Mutations in a minibinder against a DUF4242 protein

The target is a DUF4242 domain-containing protein from Chloroflexota.

Target sequence: MPKFIDYHPQMPQMPPETVGQMKEMIESGAPNSFGATALNIFMGADGSGYCLSEGPDAESIIKSHDAGGVPLDKDHITEVNSLV

Starting binder sequence: QSKKEKKLEKKERKYYKRIYKRMKKEMRKMRREGVESHEEARERLKKVIKKAVAKIKDPEVKELFDDRMISFLSGFAAQMYFSKNPKIQKMAQ

Predicted starting complex, target first:
């Protein structure tokens, strides 16, 4: 299944309890209604964020972010392959 | 992390727990009504979150719950509402 990395110039500062809930969702490995699965989230020191995900296409990842309240610019997503 | 930052973080967690309780109450109502639209669920949860944020008196804490945070929380809560994962379903009850 294709993997994607996407970039958010400004990420919301997540409350600690929300981080724990998000960790449970990622660790479950369950795809959402768009067929996308979050693999990890990386917070930049400058308030940016990067999301690693898996899904059928980039459009599915964009729809997932839109539905999750964190809209993703279509120019900020790149298909990637795991080297390891 | 400064002493002031730790105190602010504690206050933020307290208000988030209050917001989360209200989101769960709205999710129970949405389940009874049979809400199936992701857009409707997100909008209802957004309204509940906005109401709770409006009641925050501490301006430093209120600033942490800005429009981006409210958008994220409402969308995240909607994803929890539609999740088929048993652990997530338990968290949303």
């Amino acid at each position: 299944m294709p993997k994607f990395i996407d970039y958010h110039p400004q990420m919301p500062q997540m409350p600690p309890e929300t981080v724990g809930q998000m960790k449970e969702m990622i660790e479950s490995g369950a795809p959402n209604s768009f067929g996308a699965t979050a693999l990890n989230i990386f917070m930049g020191a400058d308030g940016s964020g990067y999301c690693l995900s898996e899904g059928p296409d980039a459009e599915s990842i964009i729809k997932s972010h839109d539905a999750g309240g964190v809209p993703l610019d279509k120019d900020h997503i790149t298909e990637v392959n795991s080297l390891v | 992390q400064s002493k002031k930052e730790k105190k602010l973080e504690k206050k933020e967690r307290k208000y988030y727990k209050r917001i989360y309780k209200r989101m769960k109450k709205e999710m129970r109502k949405m389940r009874r009504e049979g809400v199936e639209s992701h857009e409707e669920a997100r909008e209802r949860l957004k309204k509940v979150i906005k109401k709770a944020v409006a009641k925050i008196k501490d301006p430093e804490v209120k600033e942490l719950f800005d429009d981006r945070m409210i958008s994220f929380l409402s969308g995240f809560a909607a994803q929890m509402y539609f999740s088929k994962n048993p652990k997530i379903q338990k968290m949303a009850q």

Every structure and effect described here comes from computer prediction, and none has been confirmed by experiment.

The first candidate, Lys21→Arg, is predicted to be binding-neutral. Neither side chain at this position in binder helix 1 keeps a steady contact with the target. A salt bridge appears elsewhere, between binder Lys87 and target Glu24, without evident benefit. The starting design remains the reference, the best design so far and the one on which each new candidate is built and judged.

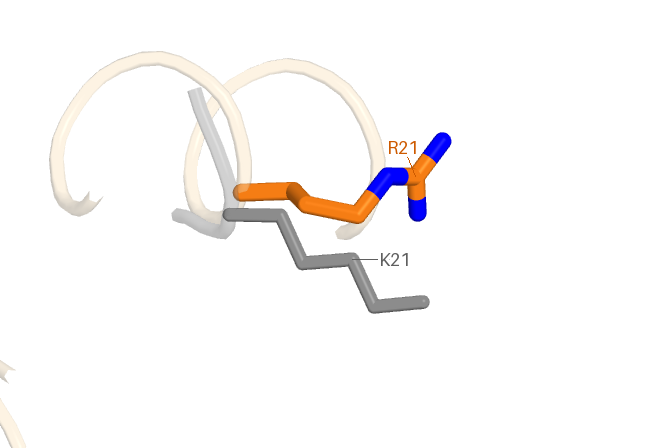
Lys21→Arg, with the old side chain in gray and the new in orange; target residues, blue in the close-ups, are too distant to appear here. Dashes in these pictures mark polar contacts in a single prediction; the discussion ignores those that don't recur across predictions.

The variant Arg68→His/Phe76→Tyr shows a large loss of predicted affinity. In the reference, both residues reach out from binder helix 4: Arg68 hydrogen-bonds to target Gln10, and Phe76 lies against target Thr18, Gln21, Met22 and Met25. The variant cannot be placed reliably on the target. A hydroxyl may be unwelcome beside the methionines, but the two mutations cannot be judged separately.

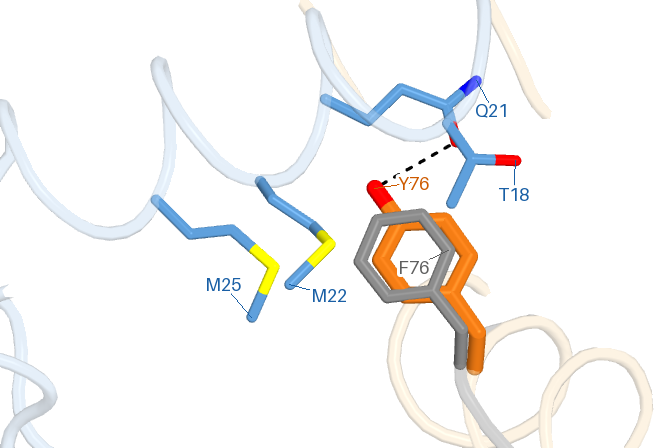
Phe76→Tyr beside target Thr18, Gln21, Met22 and Met25.

The Ile88→Ser variant is expected to bind the target worse. Ile88, in binder helix 5, rests on target Glu24 and Met25, whereas with serine the binding geometry is uncertain. A small polar side chain presumably gives up the nonpolar cover that isoleucine provides for the methionine.

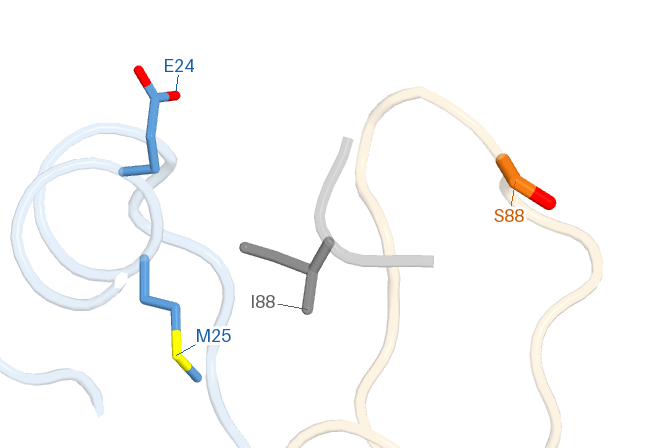
Ile88→Ser, superimposed on the reference pose, with target Glu24 and Met25.

According to the model, Arg68→Trp likely diminishes binding by a wide margin. The binder's arginine lies along target Gln10 and hydrogen-bonds to it, while the tryptophan variant yields no dependable pose. A bulky, rigid ring may be hard to accommodate against this target loop.

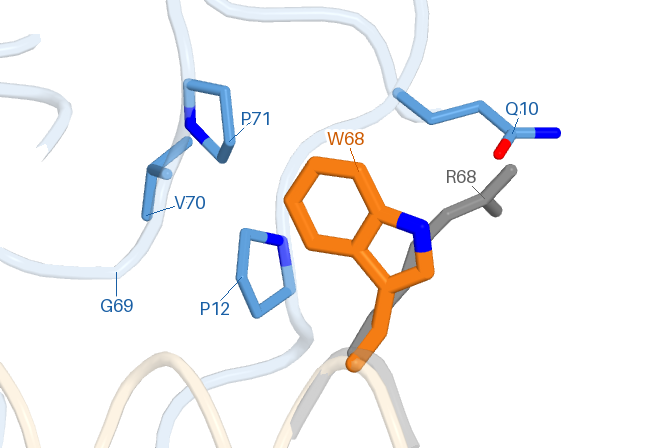
Arg68→Trp among target Gln10, Pro12, Gly69, Val70 and Pro71.

Tyr16→Glu is a large predicted gain for binding. The tyrosine, in binder helix 1, touches target Pro15 and Glu17 and hydrogen-bonds to Thr18. Glutamate keeps these partners, reaches target Pro16, and adds hydrogen bonds to the backbone of Glu17 and Thr18. These residues begin a target helix, where exposed amide groups and the helix dipole favor a negative charge, so the carboxylate probably acts as a cap. Nearby, binder Glu12 meets target Pro15, and binder Tyr20 moves its hydrogen bond from target Gln21 to Thr18. This candidate becomes the reference.

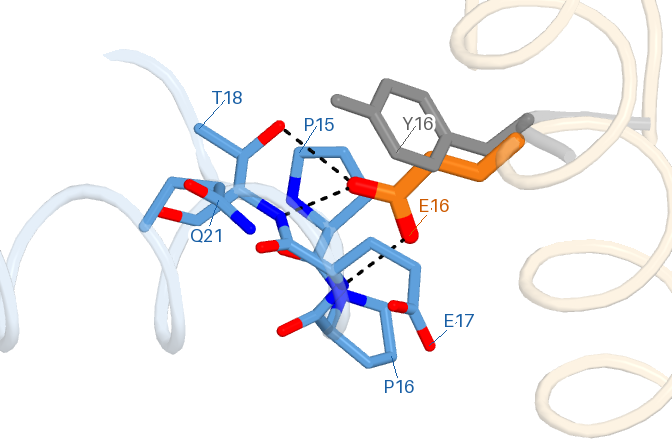
Tyr16→Glu with target Pro15, Pro16, Glu17, Thr18 and Gln21.

The variant Arg68→Gln is roughly at parity in predicted affinity. Glutamine gives up the hydrogen bond to target Gln10 and leans on target Pro12 instead. That bond and the positive charge therefore seem dispensable when another flexible, polar side chain fills the place. The reference keeps arginine.

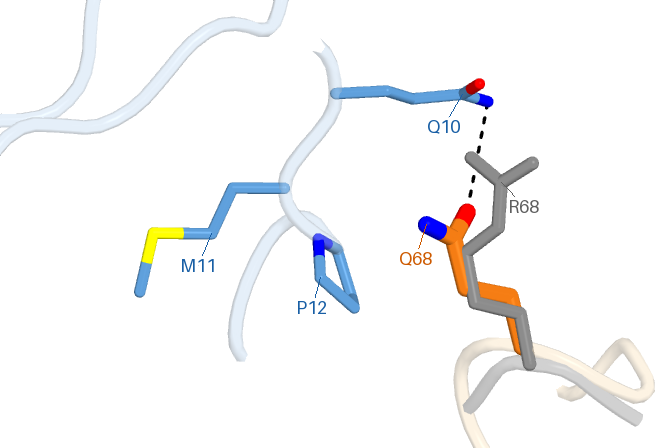
Arg68→Gln next to target Gln10, Met11 and Pro12.

The Glu16→Arg variant is predicted to bind the target far worse. Arginine touches target Pro15 and forms a salt bridge with Glu17, but the hydrogen bonds to the start of the target helix disappear, as do contacts from binder Glu12, Arg13 and Lys17. Pairing with a side-chain charge is apparently a poor substitute for accepting bonds from the backbone.

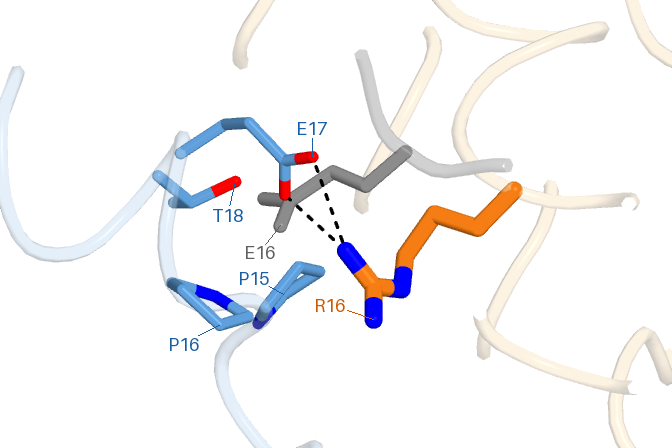
Glu16→Arg facing target Pro15, Pro16, Glu17 and Thr18.

By the model's account, Glu16→Ala likely diminishes binding severely. No trustworthy pose emerges, but a methyl group plainly cannot make glutamate's hydrogen bonds to target Glu17 and Thr18. Since alanine adds neither bulk nor positive charge, the result suggests that the carboxylate itself is what matters.

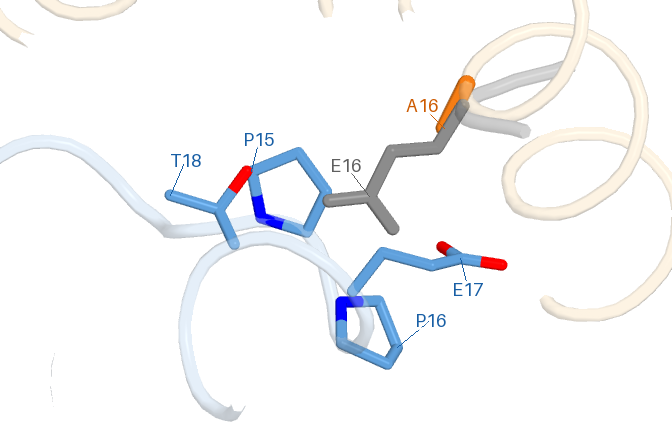
Glu16→Ala alongside the target segment from Pro15 to Thr18.

Tyr20→Phe is a predicted loss for binding. The ring, on binder helix 1, still lies against target Glu17, Thr18 and Gln21, but the hydrogen bond to Thr18 goes with the hydroxyl. One reading is that a large ring sits poorly among these polar residues unless it also offers them a polar partner.

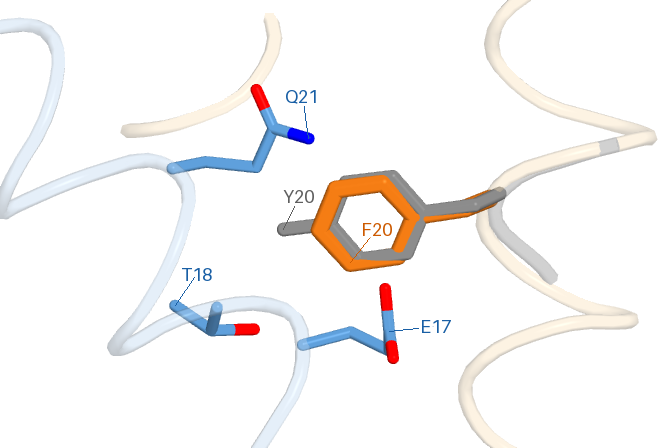
Tyr20→Phe with target Glu17, Thr18 and Gln21.

The variant Phe76→Asn/Met91→Lys loses predicted affinity. Asparagine only grazes the target patch of Thr18, Gln21, Met22 and Met25 that phenylalanine covers, and binder Phe72 loses touch with target Pro12. Lysine, replacing a methionine that merely brushes target Gln21, settles against that residue and forms a salt bridge with target Glu24. The lost aromatic packing plausibly outweighs the new ion pair, although neither mutation is tested alone.

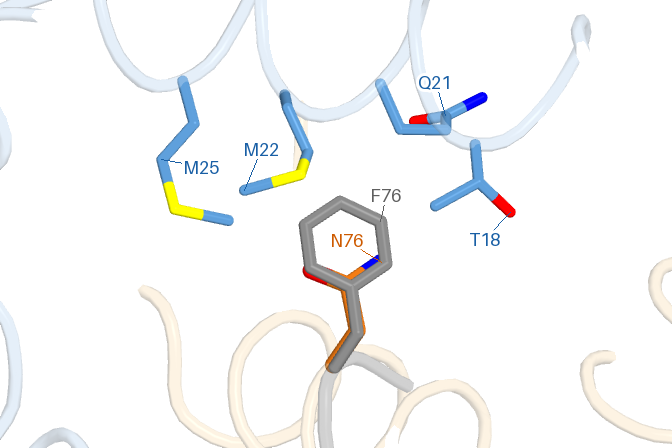
Phe76→Asn opposite target Thr18, Gln21, Met22 and Met25.

The Tyr20→Ala variant is expected to bind the target about equally well. Alanine retains none of the tyrosine's contacts with target Glu17, Thr18 and Gln21. Elsewhere, binder Gln79 and Asn85 pick up target Gly68 and Ala30, and binder Met91 replaces Lys87 and Ile88 against target Glu24. The tyrosine's hydrogen bond thus appears inessential, since removing the whole ring is tolerated better than removing only its hydroxyl. The reference is unchanged.

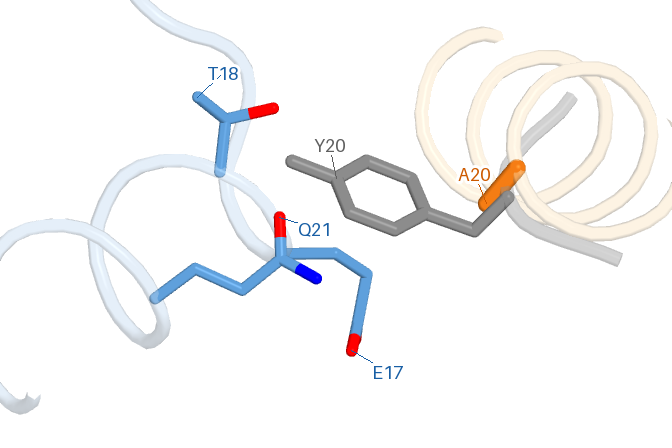
Tyr20→Ala near target Glu17, Thr18 and Gln21.

The model indicates that Ser71→Tyr/Leu73→Ser likely diminishes binding greatly. On binder helix 4, Ser71 hydrogen-bonds to the backbone of target Gly69; the tyrosine bonds instead to target Asp66 and rests on Gly69 and Pro71. Serine at binder position 73 loses the leucine's contact with target Thr18, and binder Glu16 also loses its bond to the backbone of target Glu17. Either added bulk or lost nonpolar support could be unsettling the helix cap.

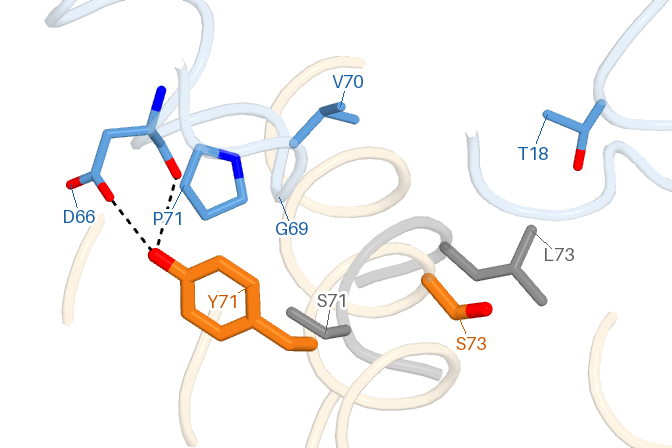
Ser71→Tyr/Leu73→Ser with target Thr18, Asp66, Gly69, Val70 and Pro71.

Glu16→Lys/Lys17→Leu is a large predicted loss for binding. In the reference, binder Glu16 bonds to the start of the target helix and binder Lys17 lies against target Glu17; the variant has no reliable placement. Lysine cannot accept hydrogen bonds from backbone amides, so the loss agrees with the other replacements of Glu16, though the leucine may contribute.

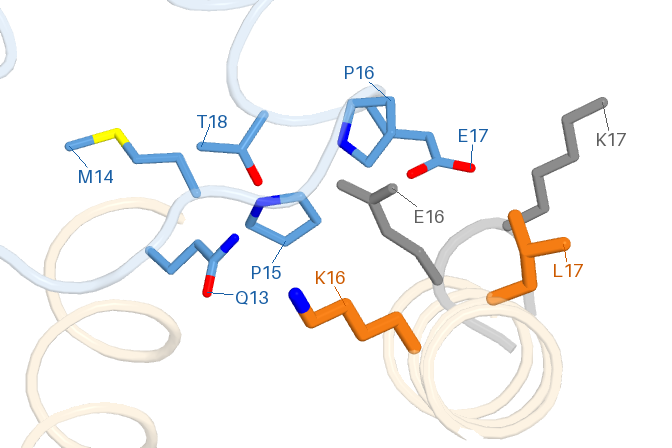
Glu16→Lys/Lys17→Leu along the target segment from Gln13 to Thr18.

The variant Glu16→Tyr/Tyr20→Phe brings a steep fall in predicted affinity. The restored tyrosine touches target Pro15, Glu17 and Thr18 and hydrogen-bonds to Gln21, but makes no bonds to the backbone. Phenylalanine keeps only the contact with target Gln21, and binder His38, Arg42 and Leu73 lose contacts too. Both residues are the less favored choice in earlier single comparisons, and together they offer no rescue.

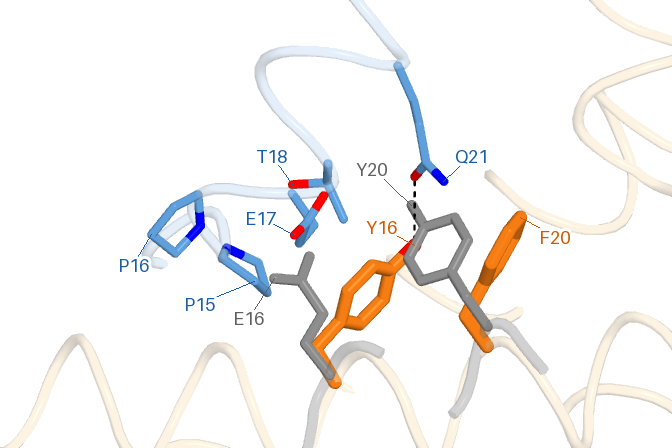
Glu16→Tyr/Tyr20→Phe with target Pro15, Pro16, Glu17, Thr18 and Gln21.

The Arg13→Gln/Met23→Gln variant is predicted to bind the target better. Both positions lie in binder helix 1. Glutamine at position 13 stays against target Pro16 and exchanges the arginine's salt bridge with target Glu17 for a hydrogen bond and close packing. Position 23 has no lasting target contact before or after. The direct change is therefore at position 13, but an indirect effect from position 23 cannot be excluded. Both mutations pass into the new reference.

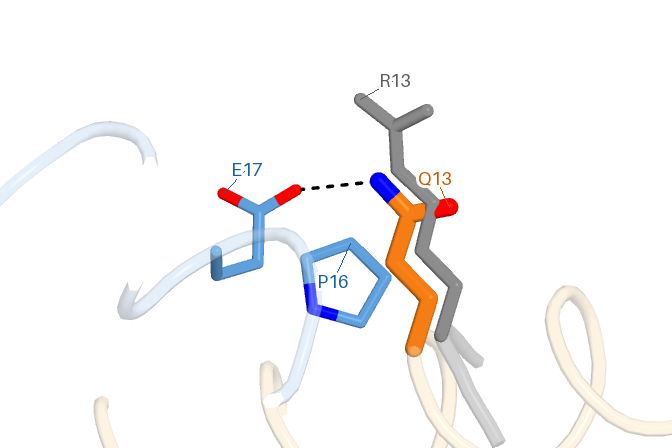
Arg13→Gln beside target Pro16 and Glu17.

From what the model says, Tyr20→Ile/Ser71→Asn likely enhances binding. Isoleucine touches only target Glu17, giving up the hydrogen bonds that tyrosine makes to target Thr18 and Gln21 in the current reference. Asparagine loses the serine's bond to the backbone of target Gly69 and only skims Gly68 and Gly69. Binder Glu16 regains contact with target Pro16, but the contacts do not really explain the gain or show which mutation supplies it. This candidate becomes the reference.

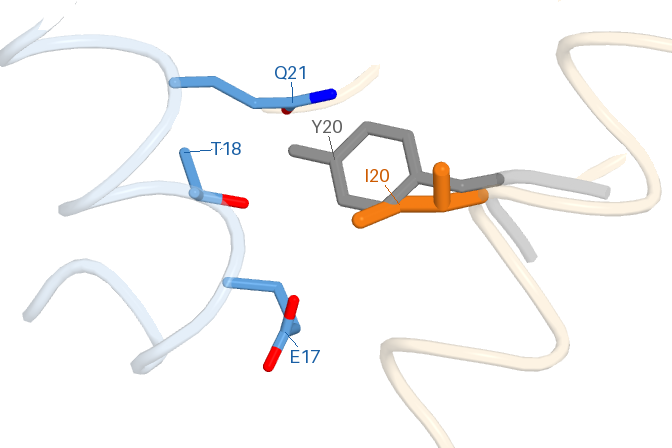
Tyr20→Ile facing target Glu17, Thr18 and Gln21.

Leu73→Ser/Phe82→Trp is a large computed loss for binding. Binder Leu73 sits against target Pro15 and Thr18, whereas serine scarcely reaches Thr18. Farther along helix 4, Phe82 has only a glancing contact with target Ser33, and tryptophan has no steady one. Binder Met69 and Gln79 also lose their packing against target Pro12 and Gly68, respectively. Both candidates carrying Leu73→Ser fare badly, which casts suspicion on it without isolating it.

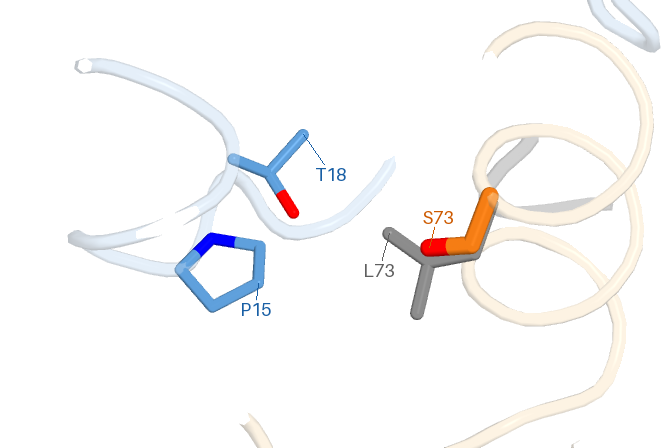
Leu73→Ser with target Pro15 and Thr18.

The variant Phe72→Ile/Ile88→Tyr shows a large drop in predicted affinity. Phe72, on binder helix 4, spans target Pro12, Met14, Thr18, Met22 and Val70, while the shorter isoleucine no longer reaches Thr18 or Met22. Tyrosine at binder position 88 keeps the contact with target Met25 and adds a hydrogen bond to the backbone of target Gln21. An underfilled hydrophobic site is a reasonable explanation, although the tyrosine's bulk may also carry a cost.

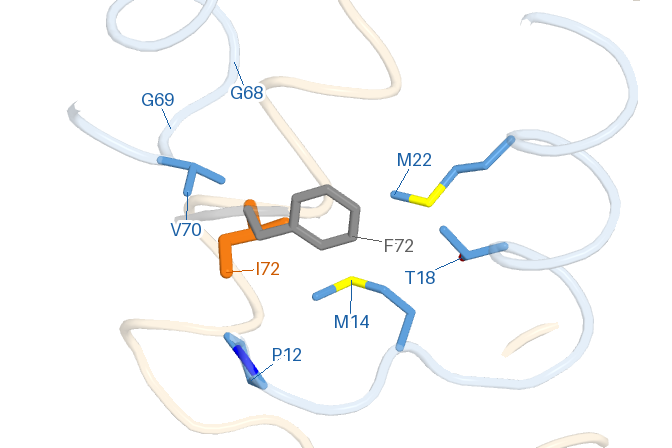
Phe72→Ile amid target Pro12, Met14, Thr18, Met22 and Val70.

The Glu12→Tyr/Arg68→Ile variant is expected to bind the target worse. In binder helix 1, tyrosine preserves the glutamate's contact with target Pro15 and adds a hydrogen bond to the backbone of target Gln13. Isoleucine lacks the arginine's hydrogen bond to target Gln10 and hardly reaches either Gln10 or Pro12. Because glutamine is tolerated at position 68, lost packing is a likelier cause than the lost bond, but the share of each mutation is unknown.

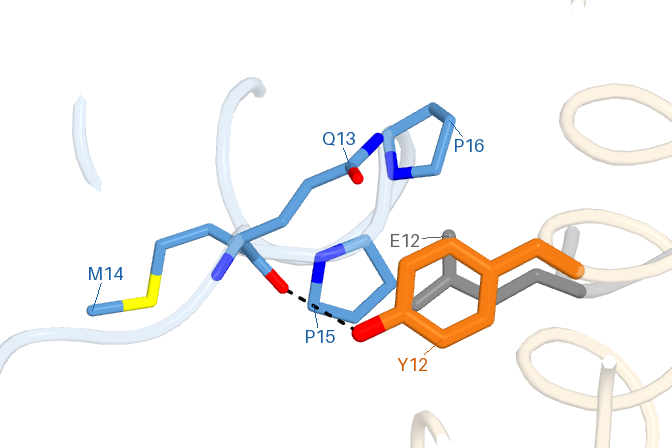
Glu12→Tyr next to target Gln13, Met14, Pro15 and Pro16.

The best design overall carries Arg13→Gln/Tyr16→Glu/Tyr20→Ile/Met23→Gln/Ser71→Asn. It is predicted to bind far better than the starting design, and its interface is modelled with confidence.

Final binder sequence: QSKKEKKLEKKEQKYEKRIIKRQKKEMRKMRREGVESHEEARERLKKVIKKAVAKIKDPEVKELFDDRMINFLSGFAAQMYFSKNPKIQKMAQ

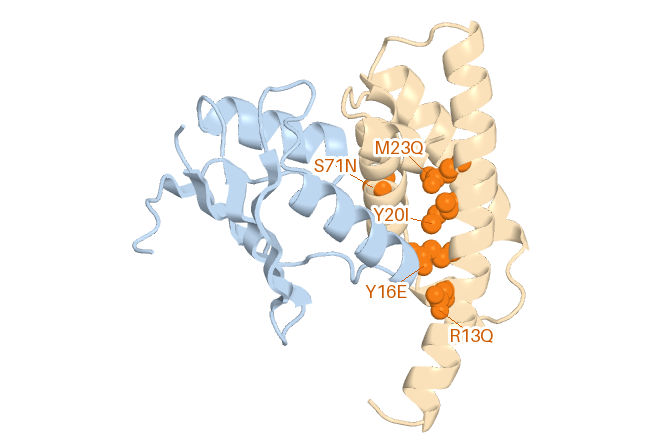
The whole final complex, with the target in pale blue, the binder in pale orange, and side chains that differ from the start as orange spheres.

The predictions favor, most clearly, a glutamate at binder position 16, placed to accept hydrogen bonds where the target helix begins, at Glu17 and Thr18. Tyrosine, alanine and arginine all do far worse there, even when arginine finds a salt bridge. They also favor a hydrophobic face of binder Phe72, Leu73, Phe76 and Ile88 over the target surface formed by Pro12, Met14, Pro15, Thr18, Met22, Met25 and Val70. Only Ile88 is tested alone, so the case for the others rests on paired mutations and their contacts.

Around this core the preferences are looser. Binder position 68 accepts a flexible polar residue, arginine or glutamine, beside target Gln10 and Pro12. Binder position 20 accepts tyrosine or alanine, and does better as isoleucine when paired with Asn71; glutamines at positions 13 and 23 are likewise favored as a pair. The predictions argue against a positive charge at position 16, phenylalanine at 20, tryptophan at 68, and small polar residues on the hydrophobic face. In these candidates, new hydrogen bonds and salt bridges do not compensate for losing the helix cap or the nonpolar packing.